The target is a MarR family transcriptional regulator from Rhodovulum sulfidophilum.

Target sequence: MTGGQLEAFARSDLAAAVLMERIVRGAYDTRNSSEIQPLQWSILRYLDGFAEDRCTLTLITSFLGLTHAPVSRAVRTMRDRGLVRQRSHPRDARSAIISLTEAGRSALELDPIRKIALLLGTLPDADRSAIKRALRSIAIELAS

Starting binder sequence: DDEDYDDLSDDEREYHMELYLIYFSRSKDPLGKKIRSEILKFFELFDAGNLEGAKAQFKKVMKLAKKWFASQ

In silico complex, binder last:
Amino acid sequence: MTGGQLEAFARSDLAAAVLMERIVRGAYDTRNSSEIQPLQWSILRYLDGFAEDRCTLTLITSFLGLTHAPVSRAVRTMRDRGLVRQRSHPRDARSAIISLTEAGRSALELDPIRKIALLLGTLPDADRSAIKRALRSIAIELAS
Amino acid sequence: DDEDYDDLSDDEREYHMELYLIYFSRSKDPLGKKIRSEILKFFELFDAGNLEGAKAQFKKVMKLAKKWFASQ
């Protein structure tokens, strides 16, 4: 990589990327630092968003784009804290299904990124649509 | 299960399509690639304001996704 590729982006676009980083990090700043960590929040959101039979450790790991070990460790910690429970897969006893407990569902009511979602909802409709399209496009490119 | 998805609002369908796009953005298998393509068609319709077309496309995506998840 040469300096020419570094010069392929506008500095104002770099500043926008820094803002994205600060928006997400800022959402987590007010949380109790010993409570729920960002990866654990991502797991809680996944379990809330997908049908239970799609909530295996493998499928969660695949969605998050991470390796198995950190996700497995996070699930164990969350289980020990009573946020999730684990049971055998009905068609494969060696597989496990992860699901939210009542405590896990209650914790999601305090999900720190909900503030960002509320603020997105205050934007004019054209801006809301444009941001969602732009984030979608960037996320797809980074995943491929 | 399919009947539950028929009662979703436009916002709820958009939510599911965003989650599924994240899921299938990395797919290398033919069915996963087809699902990704069909999700992108959903967003073309949705963003153009064709909500009836987007609803029909959503149902197509969910049927394909059910098949994909059953094969995992």

All structures and binding outcomes here were computed, and none was measured.

## Trial 1: positions 21, 26 and 43

The binder swaps p.Leu21Met/p.Arg26Asp/p.Phe43Ala were predicted to be neutral, so the starting design stayed. Met21, in the first helix, lay against target Arg136 and Ile140 as leucine had, and loop residue 26 still met target Ala143 despite its reversed charge. Ala43, in the second helix, gave up most of the phenyl ring's contact with target Arg136. New contacts from binder Arg36 to target Ile140, and a salt bridge from binder Asp47 to target Arg133, may have compensated.

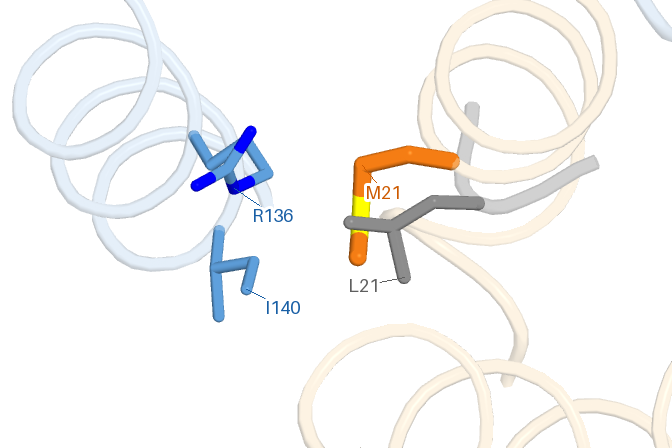
The swap p.Leu21Met beside target Arg136 and Ile140, with the old side chain gray, the new one orange and target residues blue. The close-ups each come from a single predicted structure, whose polar contacts are dashed; the text counts only contacts that most of the models share.

## Trial 2: positions 20, 47 and 69

With p.Tyr20Met/p.Asp47Tyr/p.Phe69Glu, the modelled interaction got much weaker, and the swaps were dropped. Binder Tyr20 had rested on target Phe50 and hydrogen-bonded to target Arg54, while methionine did neither. Tyr47 touched target Ser129 in place of the aspartate's contact with Arg133 and salt bridge to Arg136. In the third helix, Glu69 paired with target Arg54 but left Leu59. Binder Tyr23 also lost contacts, so one new salt bridge apparently could not offset the combined losses.

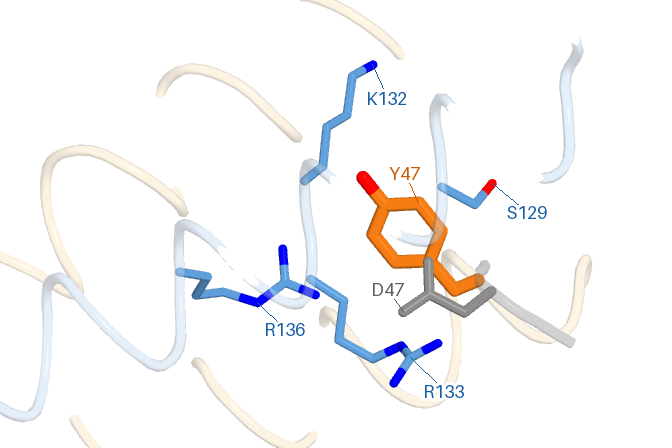
The swap p.Asp47Tyr with target Ser129, Lys132, Arg133 and Arg136.

## Trial 3: positions 14, 20 and 69

Predicted affinity was lower for p.Glu14Ile/p.Tyr20His/p.Phe69Leu than for the start, which was retained. Uncharged Ile14 could not form the glutamate's salt bridge to target Lys132. His20 preserved both the contact with target Phe50 and the hydrogen bond to Arg54, while Leu69 shifted from target Leu59 toward Asp53. Binder Tyr23 lost its hold on target Tyr46, Phe50 and the Leu59 backbone, suggesting that this hydrophobic patch had loosened.

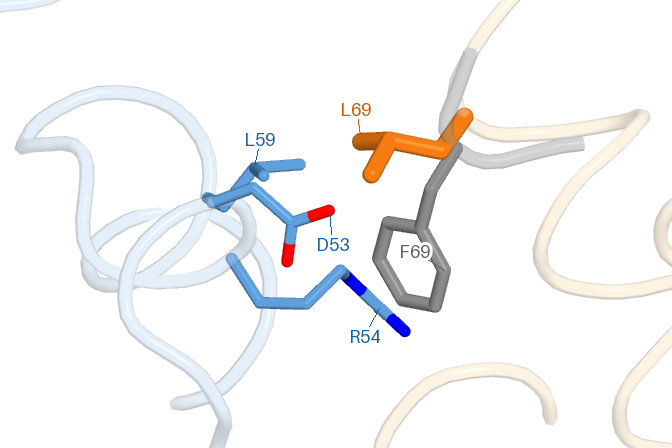
The swap p.Phe69Leu with target Asp53, Arg54 and Leu59.

## Trial 4: positions 15, 18 and 26

The combination p.Tyr15Ile/p.Glu18Pro/p.Arg26Trp was predicted to be strongly deleterious and was discarded. None of the new side chains held a stable contact. Previously, binder Tyr15 had grazed target Gly49, Glu18 had formed a salt bridge with target Arg136, and Arg26 had touched target Ala143. Proline removed a charge and, lacking a backbone NH, may also have distorted the first helix, though its effect was not isolated.

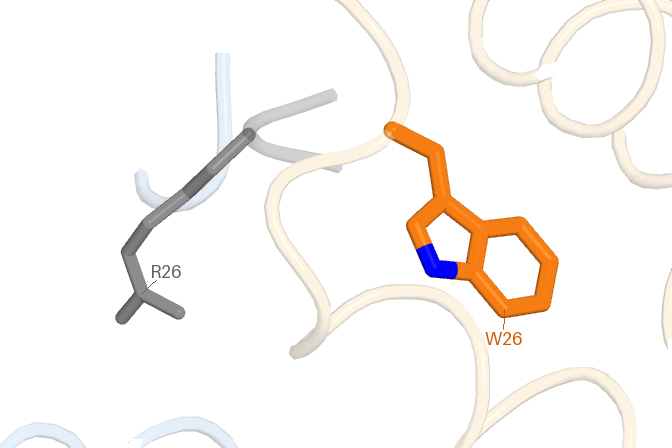
The swap p.Arg26Trp, with the old binder overlaid on the new pose and no target residue near enough to draw.

## Trial 5: positions 14, 22 and 66

After p.Glu14Met/p.Ile22Leu/p.Lys66Glu, predicted affinity was essentially unchanged, and the start remained the best design so far. Met14 lost the salt bridge to target Lys132 and only brushed Arg136, which suggested that this bridge was dispensable. Leu22 covered target Phe63 as the equally sized isoleucine had. Binder position 66 had only marginal contact with target Arg54, whichever charge it carried.

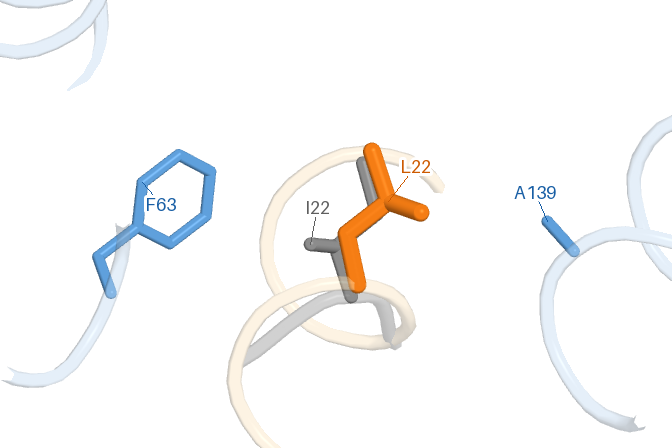
The swap p.Ile22Leu with target Phe63 and Ala139.

## Trial 6: positions 23, 50 and 68

The modelled interaction held steady with p.Tyr23Gln/p.Asn50Asp/p.Trp68Tyr, which was not adopted. Binder Tyr23 had touched target Tyr46, Phe50, Leu59 and Phe63 and hydrogen-bonded to the Leu59 backbone. Glutamine kept Phe63 and hydrogen-bonded to Tyr46 instead. Binder Tyr68 no longer reached target Leu59, binder Tyr20 lost its bond to target Arg54, and binder position 50 stayed off the interface. The contacts do not explain why so many losses cost so little.

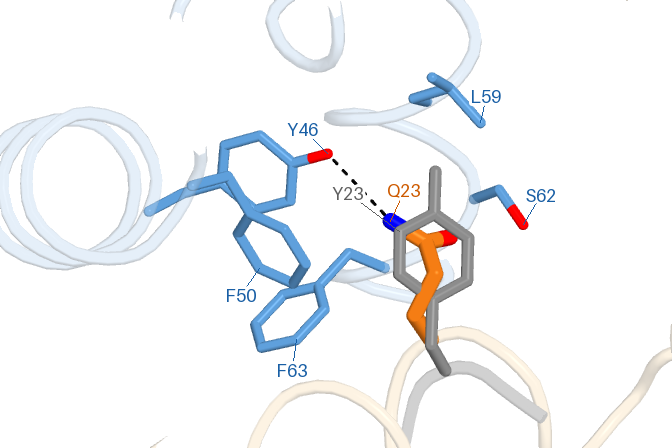
The swap p.Tyr23Gln with target Tyr46, Phe50, Leu59, Ser62 and Phe63.

## Trial 7: positions 22, 66 and 68

The swaps p.Ile22Tyr/p.Lys66Arg/p.Trp68Phe weakened the modelled interaction and were set aside. Tyr22 still met target Phe63, but Phe68 lost the tryptophan's contact with target Leu59, and binder Tyr23 lost its hydrogen bond to that residue's backbone. Arg66 brought positive charge close to target Arg54. Since similar losses at Leu59 had been tolerated in trial 6, charge repulsion or the extra bulk at position 22 seemed likelier causes.

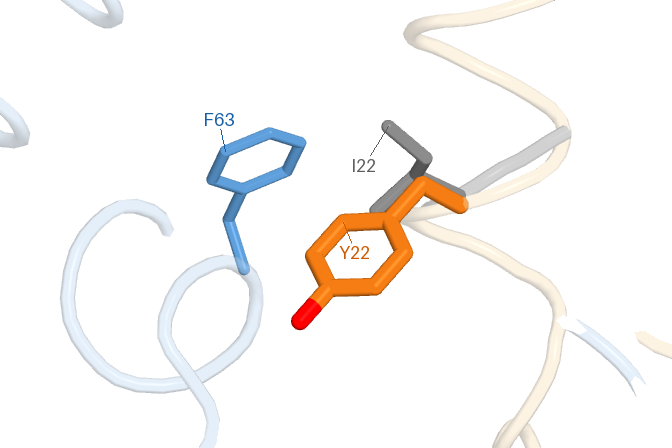
The swap p.Ile22Tyr next to target Phe63.

## Trial 8: positions 40 and 43

The pair p.Leu40Tyr/p.Phe43Asn was predicted to be deleterious, leaving the start in place. Both second-helix positions kept their partners, with Tyr40 against target Ile140 and Asn43 against target Arg136, so the contacts alone do not account for the result. Possibly the larger tyrosine fitted poorly, or polar asparagine was a poor match for the nonpolar stem of the arginine.

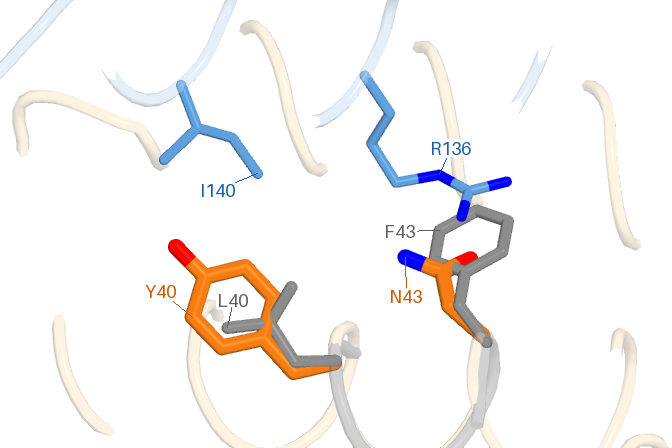
The swaps p.Phe43Asn/p.Leu40Tyr with target Arg136 and Ile140.

## Trial 9: positions 9, 23 and 65

With p.Ser9Thr/p.Tyr23Met/p.Ala65Val, the modelled interaction got stronger, and this became the best design so far. Met23 lay against target Tyr46 and Phe50, giving up the tyrosine's contacts with Leu59 and Phe63 and its backbone hydrogen bond. Val65 newly grazed target Arg54, while loop position 9 remained off the interface. Flexible, nonpolar methionine may have settled more easily among the aromatic rings, but the gain could not be assigned to one swap.

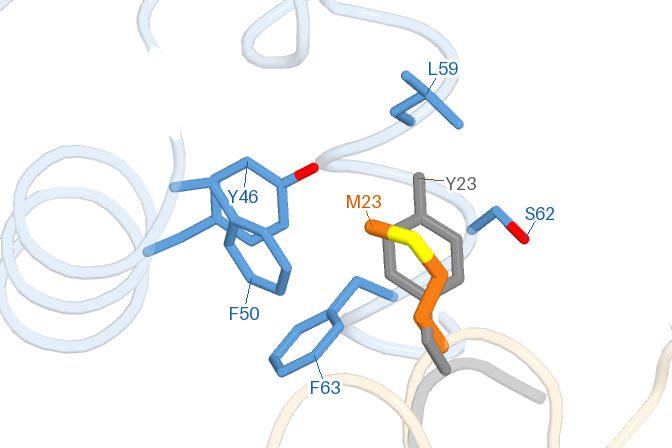
The swap p.Tyr23Met with target Tyr46, Phe50, Leu59, Ser62 and Phe63.

## Trial 10: positions 15, 19 and 65

Against the trial 9 design, p.Tyr15Arg/p.Leu19Ala/p.Val65Thr lowered predicted affinity and was not kept. Binder Leu19 had spanned target Gly49 and Phe50, whereas the short alanine reached only Phe50. Arg15 brushed target Gly49 as tyrosine had, and Thr65 lost the valine's light touch on target Arg54. Reduced nonpolar coverage of this part of the target was a plausible cause.

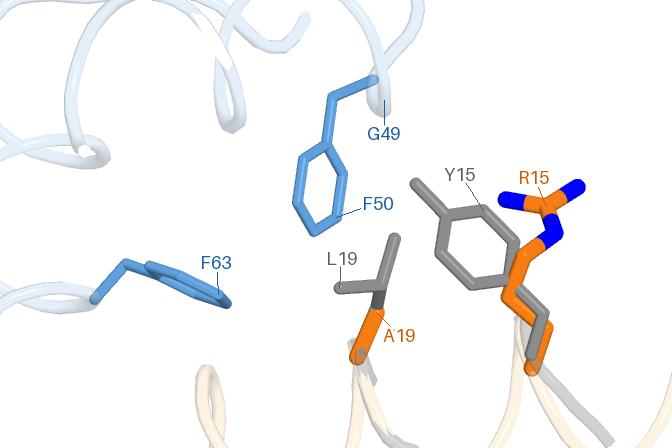
The swaps p.Leu19Ala/p.Tyr15Arg with target Gly49, Phe50 and Phe63.

## Trial 11: positions 14, 26 and 69

Predicted affinity fell with p.Glu14Asp/p.Arg26Glu/p.Phe69Trp, so the trial 9 design stood. Binder Glu14 had by then only grazed target Lys132 and Arg136, and the shorter aspartate grazed Lys132 alone. Glu26 still met target Ala143, and Trp69 still met target Arg54 and Leu59. However, binder Tyr20 lost its hydrogen bond to Arg54, perhaps a sign that the larger ring had disturbed the fit there.

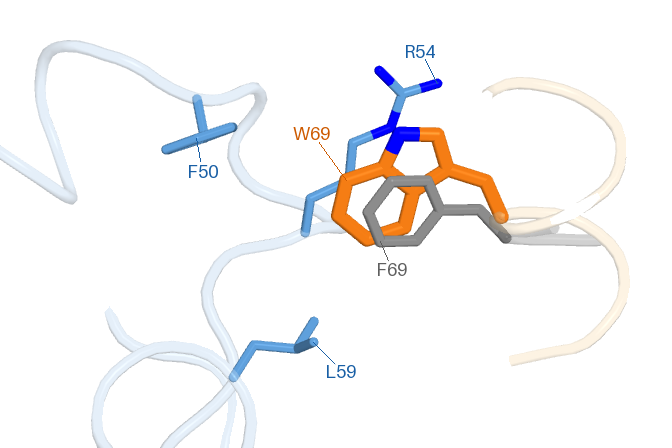
The swap p.Phe69Trp with target Phe50, Arg54 and Leu59.

## Trial 12: positions 14, 20 and 25

For p.Glu14Arg/p.Tyr20Gly/p.Ser25Lys, predicted affinity was far lower, and the swaps were rejected. The binder could not be placed reliably, so its new contacts were unknown. Gly20 removed the side chain that had engaged target Phe50 and Arg54, and may have destabilized the helix. Arg14 put positive charge where glutamate had approached target Lys132 and Arg136, and Lys25 added more where serine had grazed target Ala143. Any of these could have contributed.

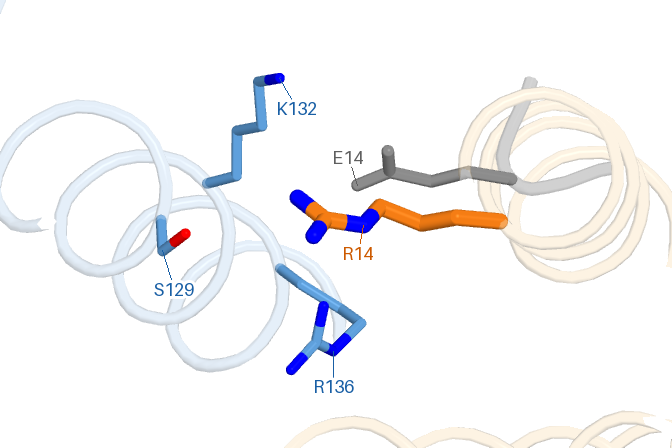
The swap p.Glu14Arg with target Ser129, Lys132 and Arg136.

## Trial 13: positions 10 and 18

The swaps p.Asp10Pro/p.Glu18Asp were predicted to be beneficial and were carried forward. Asp18 kept the salt bridge to target Arg136 and also nestled against it, while binder Glu14 gained a bridge to the same arginine. The shorter acid may have let both carboxylates share that residue. Position 10 made no lasting target contact before or after, but it lies at the start of the first helix, where proline is often well accommodated.

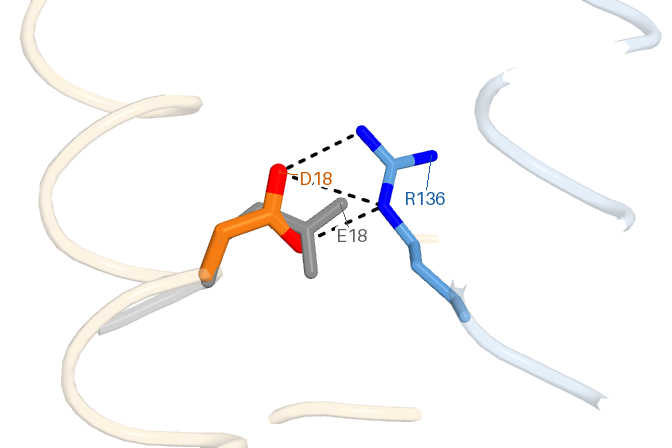
The swap p.Glu18Asp beside target Arg136.

## Trial 14: positions 7, 25 and 40

Relative to the trial 13 design, p.Asp7Lys/p.Ser25Leu/p.Leu40Val raised predicted affinity and became the best design so far. In the loop after the first helix, Ser25 had only skimmed target Ile140 and Ala143. Leucine packed against both and against Ala139, and covering this nonpolar surface probably helped. Val40 lightly touched target Ile140, which Leu40 had ceased to contact, and position 7 stayed clear of the target. Binder Glu3 also gained a salt bridge to target Arg54 and binder Leu19 reached target Phe63, while binder Asp18 kept its bridge but packed less closely.

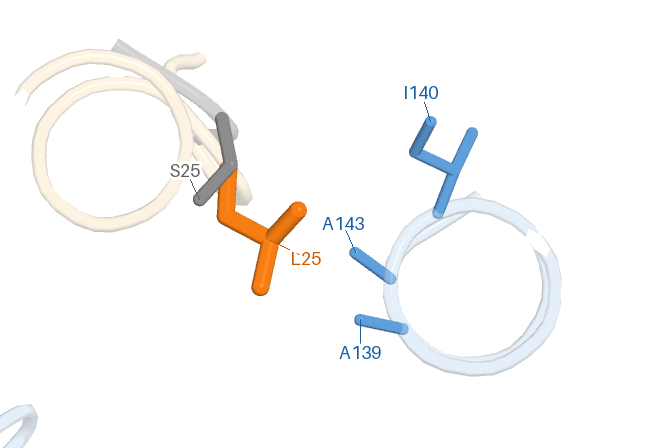
The swap p.Ser25Leu with target Ala139, Ile140 and Ala143.

## Trial 15: positions 18, 22 and 43

The modelled interaction got weaker with p.Asp18Trp/p.Ile22Met/p.Phe43Asp, and the trial 14 design was retained. Trp18 lay against target Lys132 and Arg136 but could not form the aspartate's salt bridge. Met22 still touched target Phe63. Binder Asp43 and Asp47 both gained bridges to target Arg136, while binder Glu3 lost its bridge to target Arg54. Acids on the second helix apparently did not make up for what was removed, so their placement may matter more than their number.

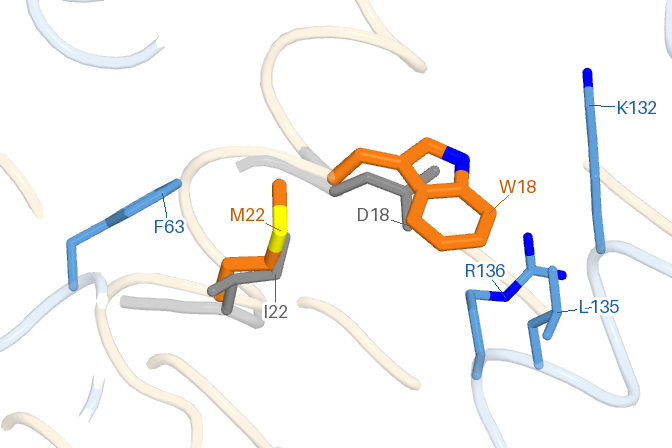
The swaps p.Asp18Trp/p.Ile22Met with target Phe63, Lys132, Leu135 and Arg136.

## Trial 16: positions 1, 23 and 44

The set p.Asp1Ser/p.Met23Gln/p.Glu44Asp was predicted to be neutral and was not carried forward. Binder positions 1 and 44 had no stable target contact in either form. Gln23 kept the methionine's contact with target Phe63 but lost Tyr46 and Phe50. As in trial 6, position 23 tolerated glutamine, suggesting that broad aromatic contact from this residue was not essential.

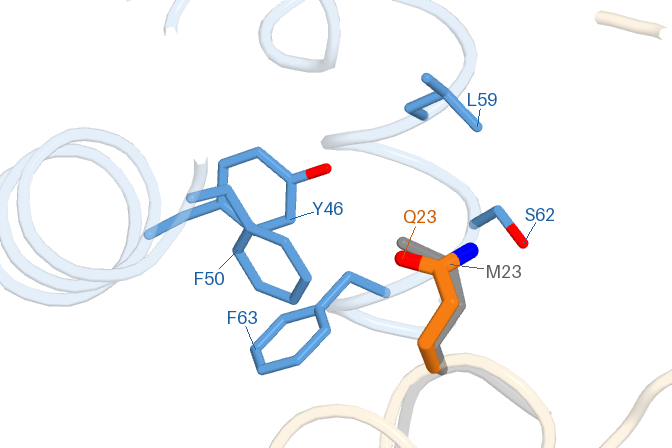
The swap p.Met23Gln with target Tyr46, Phe50, Leu59, Ser62 and Phe63.

## Trial 17: positions 18, 43 and 69

Predicted affinity was lower after p.Asp18Phe/p.Phe43Arg/p.Phe69Leu, and the swaps were dropped. Phe18 traded the salt bridge to target Arg136 for contact with Lys132. Arg43 lay against both of those basic residues, with its charge close to Arg136, and Leu69 kept target Arg54 but lost Leu59. Binder Glu3 and Glu14 lost their bridges to target Arg54 and Arg136, respectively, and binder Met23 left target Phe63. Poorer charge matching and reduced hydrophobic contact probably both contributed.

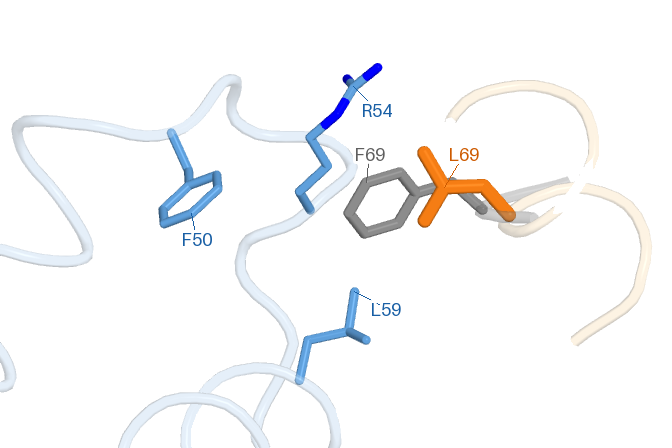
The swap p.Phe69Leu with target Phe50, Arg54 and Leu59.

## The final design and what the target wants

The trial 14 design was the best overall, with a confidently modelled interface and much higher predicted affinity than the start. It carried p.Asp7Lys/p.Ser9Thr/p.Asp10Pro/p.Glu18Asp/p.Tyr23Met/p.Ser25Leu/p.Leu40Val/p.Ala65Val.

Final binder sequence: DDEDYDKLTPDEREYHMDLYLIMFLRSKDPLGKKIRSEIVKFFELFDAGNLEGAKAQFKKVMKLVKKWFASQ

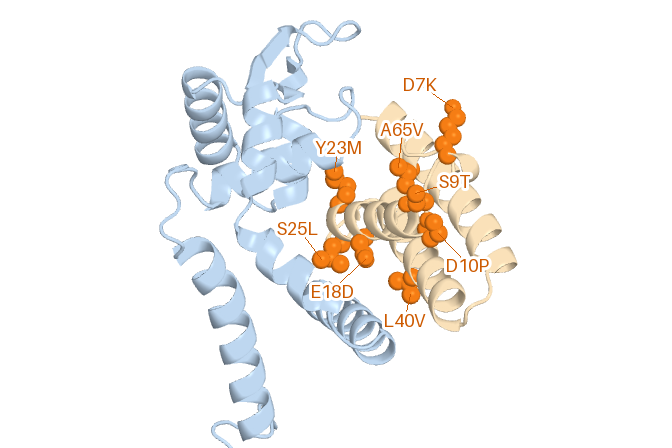
The final complex, with the target pale blue, the binder pale orange and side chains that differ from the start as orange spheres.

Because swaps were tested in groups, preferences at single positions are inferences. At the target's basic patch of Lys132, Arg133 and Arg136, the predictions favored an acid at binder position 18, with aspartate in the best design, supported by Glu14, Phe43 and Asp47. Next to it, target Ala139, Ile140 and Ala143 suited nonpolar cover from binder Leu21 and Leu25.

At target Tyr46, Phe50, Leu59 and Phe63, the predictions favored medium-sized hydrophobic side chains: binder Leu19, isoleucine or leucine at 22, and Met23, although glutamine was tolerated there. Binder Tyr20 and Phe69 supplied rings against target Phe50 and Leu59, respectively, and both engaged target Arg54, which also paired with binder Glu3. Every trial that replaced either ring lowered predicted affinity.

The predictions disfavored removing the acid at binder position 18, placing proline or glycine within the contacting helix, shortening Leu19, and bringing positive charge near target Arg54 or Arg136.